# Fitting a minibinder to a helix and loop of a TipAS domain

This site asks a binder to cover hydrophobic side chains while accommodating the charges and polar backbone groups right beside them. It lies on the TipAS antibiotic-recognition domain-containing protein from the Pseudomonas syringae group, where a helix bearing cysteine, tyrosine and aspartates runs next to a largely polar loop with an isoleucine in it.

Target sequence: MLETMSEKEAKDIRGRYLENYIKDFDQTICRMYDNFHDFKQQLFYLNTELSKKHFGFTLGFNQDIQVTDPDEVLTPAEFTYLTEKLNERQQLKEDLRAHAKIVMTLLDHYTEKFGDQHTLNLENYSKVIDYGQIFSRNHIGNFMDTIIYQIERYAPKREEEPKPLVDVHV

Starting minibinder, 76 residues: MSEEKLEVVALVLKKLIEAVKEGKLSPETAKEVLLGVIIFLEATPEEEFDEEDWEDEDPTNPSVQQFFQRQVEKLQ

Co-folded model of the target and the binder:
Amino acid sequence: MLETMSEKEAKDIRGRYLENYIKDFDQTICRMYDNFHDFKQQLFYLNTELSKKHFGFTLGFNQDIQVTDPDEVLTPAEFTYLTEKLNERQQLKEDLRAHAKIVMTLLDHYTEKFGDQHTLNLENYSKVIDYGQIFSRNHIGNFMDTIIYQIERYAPKREEEPKPLVDVHV
Amino acid sequence: MSEEKLEVVALVLKKLIEAVKEGKLSPETAKEVLLGVIIFLEATPEEEFDEEDWEDEDPTNPSVQQFFQRQVEKLQ
């Protein structure tokens, strides 16, 4: 009886914790969407041909914005230009860092939605998460499902090998 | 607005009306979401628009609601 009530309290606290992270996720990524959309609108007037190419961005290991070019359509000069211009957007960079932290936290704690098969960290984030794909019109307003898809497809799986019976320090 | 975009507006309206009838959504929120969808579609270039992207859209999803409500707020 007491053990059952304690379990209800733990589920309620965890539920509130997750609800707050999901709200922060939504607020942060919506700001990022707006900022990136504004960037693309400005790009249309400054370099219309570049604006028509598909590209995205992610969080690099150095915590700067890293441009993504999944279709390999950018020239080196275009890649450099986009990298410089995106990194000038301080609010986008701050939101990206915050959002990445929220995503990694949700992956660790929201196993009902994200599963428990994959790892995501600052070392692999840029190889897994592409905000250009997330902001495509194919997943309008439901950005979390796109992130889950990217994790399932690109993130390394957790180690599943049996642990040794005796661990010998080398 | 193209005929395909108008068909999407009609689809979303139908889903919103059903959600309101089921008590899952207030009429006020439904109106804001619908307006946000219209704003979003007007801003979407025709070459980027795909009607099939909207077939599975769920306007009762709080994240979807927030995204489209934000489209209305940006007109301020």

At the outset, the binder's fourth helix lies against the target helix from D26 to D34, and several parts of the binder meet the target loop from R137 to N142. Each design makes one replacement in the template, meaning the best binder so far. Nothing here is measured: the structures and the effects on binding are all computed.

## F49L

Binder F49 sits in a loop and has no lasting contact with the target. With leucine there, the design scores below the template and is set aside. The model cannot place this variant with confidence. Contacts do not explain the loss, though the ring may support the binder's own loop.

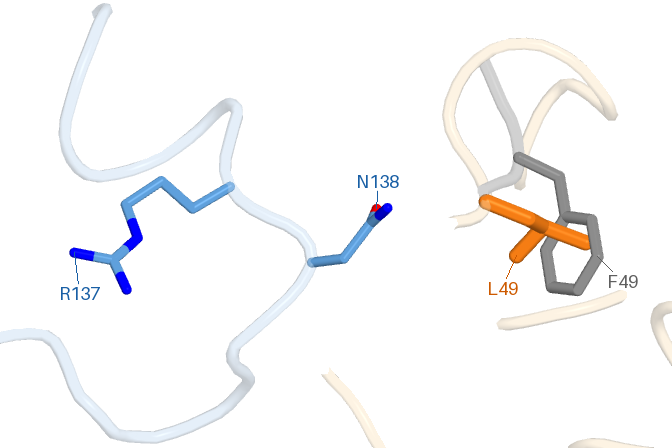
F49L near target R137 and N138, with the old side chain in gray, the new one in orange and target residues in blue. Throughout, dashed lines are the polar contacts of just the one model drawn; the text follows the consensus of the predictions, so the two can differ.

## S63G

In the binder's fourth helix, S63 hydrogen-bonds to target D26. Glycine is computed to be strongly unfavorable, so serine stays. No reliable binding mode emerges. Glycine removes the hydroxyl, but it also frees the backbone, and a loosened helix could be the larger cost.

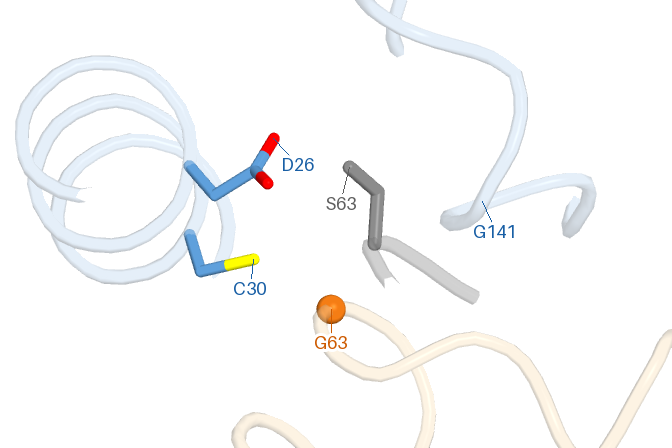
S63G with target D26, C30 and G141.

## Q66F

Binder Q66, a turn further along, only grazes target D26 and Q27. The phenylalanine design outperforms the template in silico and takes its place. The ring now rests against target D26, Q27 and C30, probably because a broad, rigid, nonpolar face covers this stretch of helix better than a flexible amide does.

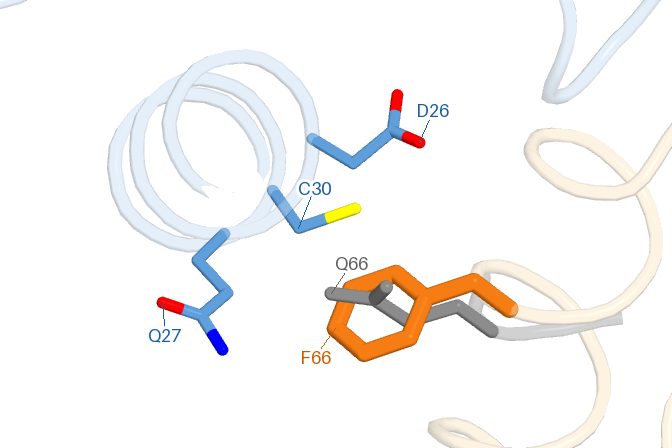
Q66F with target D26, Q27 and C30.

## V64G

From the fourth helix, binder V64 leans on G141 and N142 of the target loop. By the model, the glycine design is far less likely to bind, and valine is retained. The variant's position on the target is uncertain. Removing the side chain plausibly leaves a gap against the loop while also making the helix more flexible.

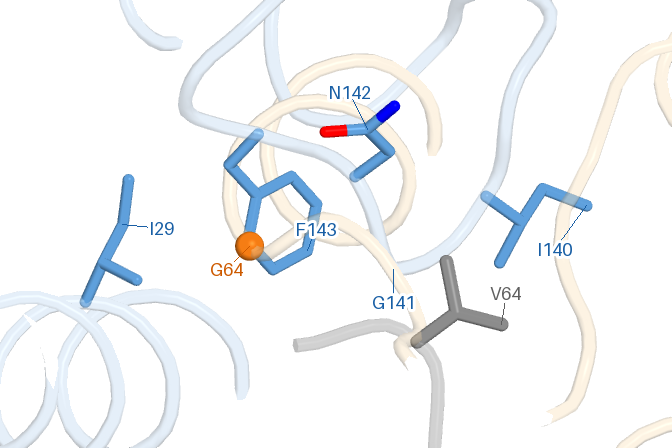
V64G laid onto the template's pose, with target I29 and I140 through F143.

## W54R

W54, in the binder's third helix, lies against target I140. Arginine scores far below tryptophan and is not adopted. There is no dependable complex to inspect, but the likely problem is that a charged, flexible chain makes a poor substitute for an indole over a hydrophobic side chain.

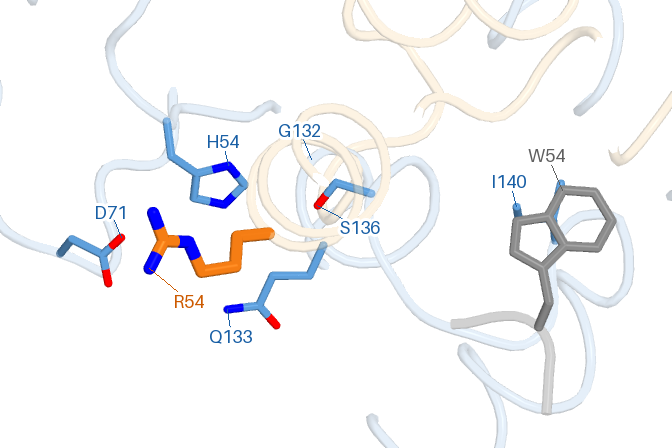
W54R laid onto the template's pose, with target residues including Q133, S136 and I140.

## Q71R

Binder Q71 belongs to the fourth helix but has no regular partner on the target. Arginine here is computed to be favorable and joins F66 in the template. It forms a salt bridge with target D34, suggesting that added reach and positive charge let this position use a carboxylate that glutamine does not engage.

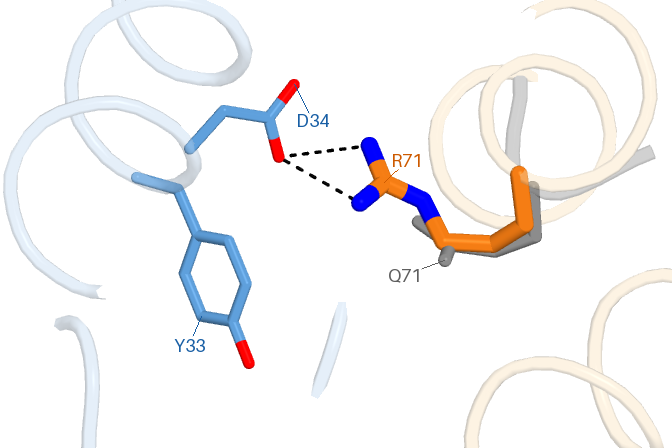
Q71R with target Y33 and D34.

## R71N

This replacement exchanges binder R71, the new partner of target D34, for a short, neutral amide. The design underperforms in silico, leaving arginine in place. N71 makes no persistent target contact, and binder K74 also loses its packing against D34. Both amides thus trail arginine, consistent with a need for length, charge or both.

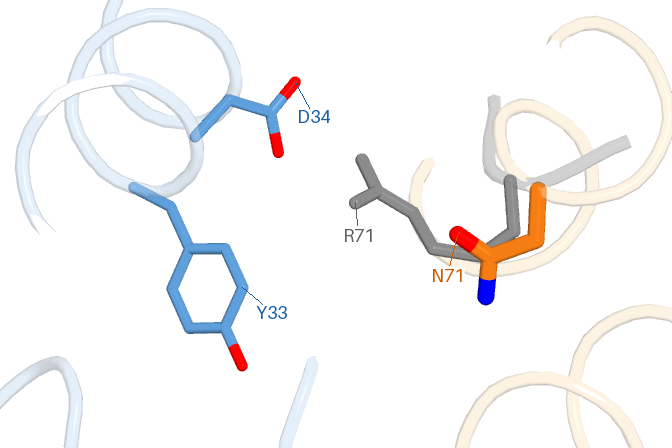
R71N with target Y33 and D34.

## F67Y

Binder F67 reaches from the fourth helix to both halves of the site, touching target C30, Y33, I140, G141 and F143. Tyrosine adds just a hydroxyl, yet the design scores far below the template and is dropped. The model finds no convincing placement for it. The pocket probably lacks either the room or a hydrogen-bond partner for a buried hydroxyl.

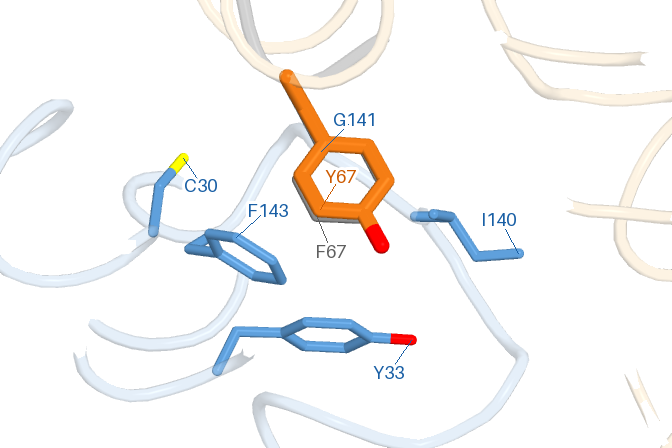
F67Y laid onto the template's pose, with target C30, Y33, I140, G141 and F143.

## R70Y

Binder R70, also in the fourth helix, contacts target C30 and forms a salt bridge with D34. With tyrosine, the binder is more likely to bind, by the model, and this becomes the template.

Y70 keeps the C30 contact and gives up the salt bridge. Elsewhere, binder N61 gains hydrogen bonds to target N142 and D145, and binder V64 gains a backbone-to-backbone hydrogen bond with target G141. The binder also loses the S63 hydrogen bond to target D26, along with the packing of D53 on target N138 and of K74 on target D34. The benefit may come from this broader reseating as much as from the ring itself.

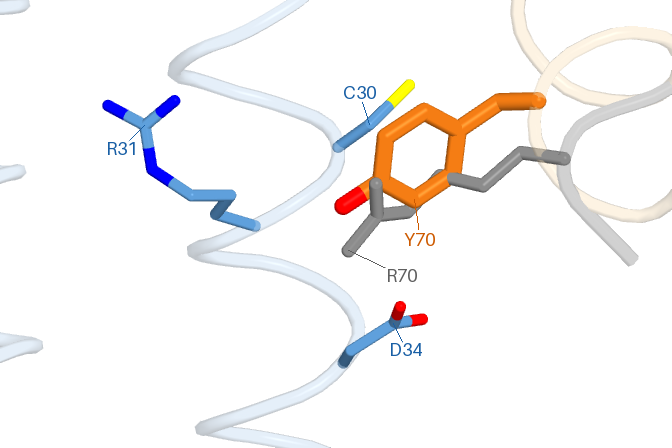
R70Y with target C30, R31 and D34.

## S63T

Binder S63 now only brushes target D26, G141, F143 and M144. Threonine is computed to be unfavorable, and the template keeps serine. T63 does settle against target F143, and binder D53 gains a salt bridge to target R137, so the contacts alone do not account for the result. Threonine's branching, like glycine's flexibility, may suit the local helix less well than serine.

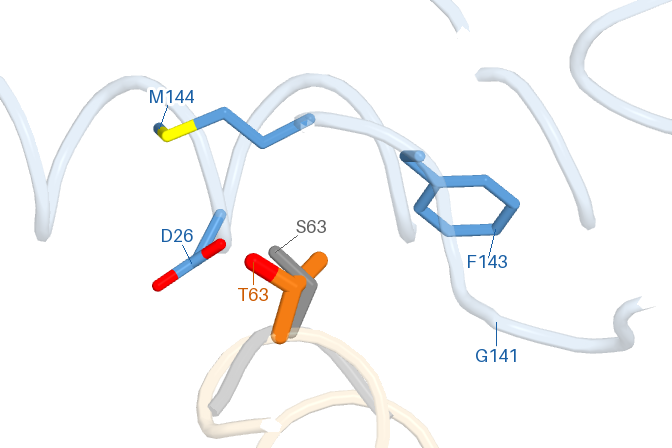
S63T with target D26, G141, F143 and M144.

## Q69M

Binder Q69 is a fourth-helix residue with no sustained target contact. The methionine design scores about level with the template, which is left unchanged. Methionine finds no partner either, so this position presumably lies outside the binding face.

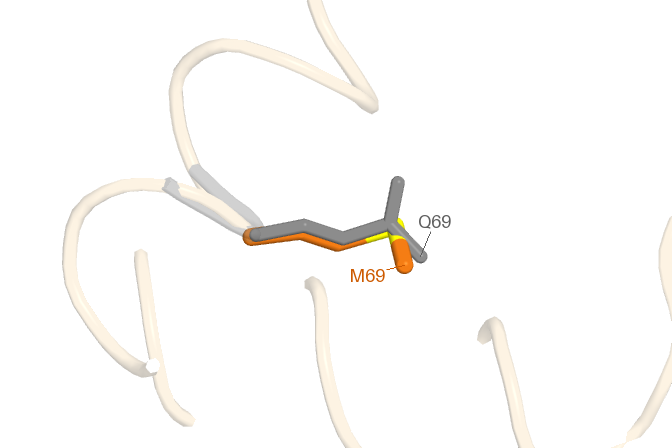
Q69M, with no target residue close enough to be drawn.

## E57R

From a binder loop, E57 lies against target I140 and hydrogen-bonds to its backbone. The arginine design underperforms by a wide margin in silico and is discarded. R57 makes both kinds of contact too, and binder S63 regains its bond to target D26, so lost contacts are no explanation. A bulky positive group near target R137 is one possible cause.

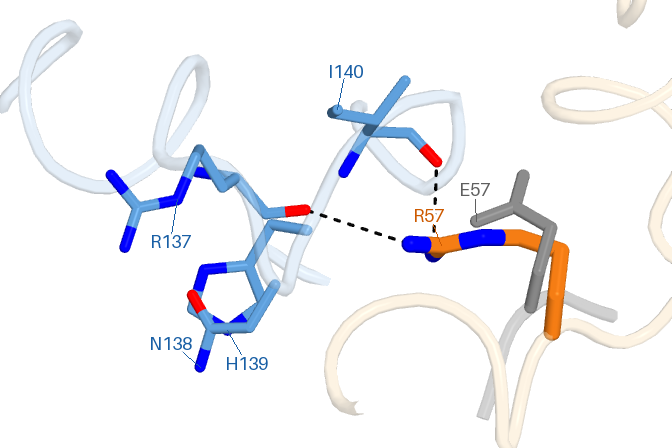
E57R with target R137, N138, H139 and I140.

## E57D

Aspartate keeps the charge of binder E57 but shortens the side chain that reaches target I140 and its backbone. This design scores below the template, so glutamate remains. D57 has no stable hold on the target, although binder D53 and S63 recover their contacts with target N138 and D26, respectively. Negative charge without sufficient reach appears to be inadequate.

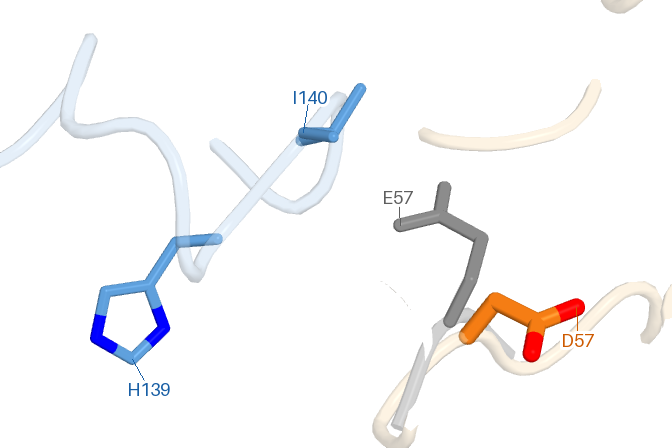
E57D with target H139 and I140.

## E57L

Leucine puts a nonpolar side chain where binder E57 meets target I140 and bonds to its backbone. The replacement is computed to be roughly neutral and is not carried forward. L57 only skims I140, so neither the hydrogen bond nor the negative charge seems essential. Perhaps leucine offsets the lost bond by being easier to remove from water.

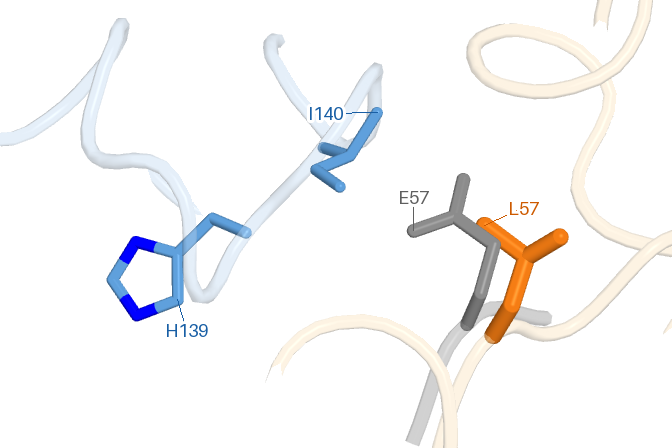
E57L with target H139 and I140.

## E7K

E7, in the binder's first helix, does not engage the target. With lysine, the model finds binding about as likely as before, and the template stands. K7 likewise has no target partner, while binder D53 gains a salt bridge to target R137 without evident benefit. The reversed charge is probably too remote to matter.

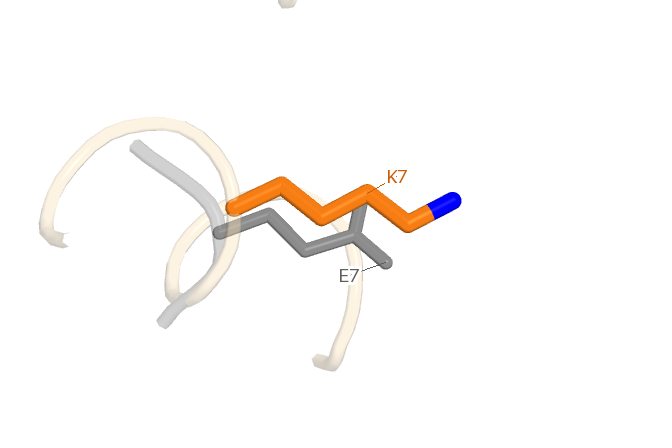
E7K, with no target residue near enough to show.

## The resulting binder: Q66F, R70Y and Q71R

The best design carries these three replacements, all in the fourth helix. It scores far above the starting binder, and its interface is predicted with confidence.

Final sequence: MSEEKLEVVALVLKKLIEAVKEGKLSPETAKEVLLGVIIFLEATPEEEFDEEDWEDEDPTNPSVQFFFQYRVEKLQ

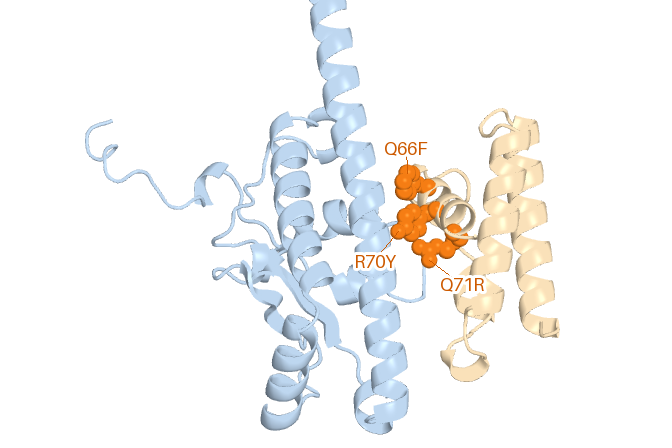
The whole final complex, with the target in pale blue, the binder in pale orange and the side chains changed by Q66F, R70Y and Q71R as orange spheres.

## What this target wants from a binder

The predictions favor an aromatic face on the binder's fourth helix. F67 occupies the junction of the target's helix and loop, flanked by F66 over target D26, Q27 and C30 and by Y70 on C30. Beside that face, they favor a long, positive side chain at binder position 71, which joins K74 in pairing with target D34.

At the target loop, the preferred design surrounds I140 with binder F40, W54 and F68, although only W54 is tested among these. Binder V64 supplies a compact hydrophobic contact with target G141 and N142, and binder N61 adds hydrogen bonds to target N142 and D145. Serine is the best of the residues tried at binder position 63, while position 57 accepts glutamate or leucine.

The largest predicted penalties in the binder come from glycine at 63 or 64, arginine at 54 or 57, and a hydroxyl on F67. Smaller ones follow threonine at 63, aspartate at 57, asparagine at 71 and leucine at 49. Binder positions 7 and 69 tolerate the replacements tried, but F49 shows that a residue without a lasting target contact can still matter to predicted binding.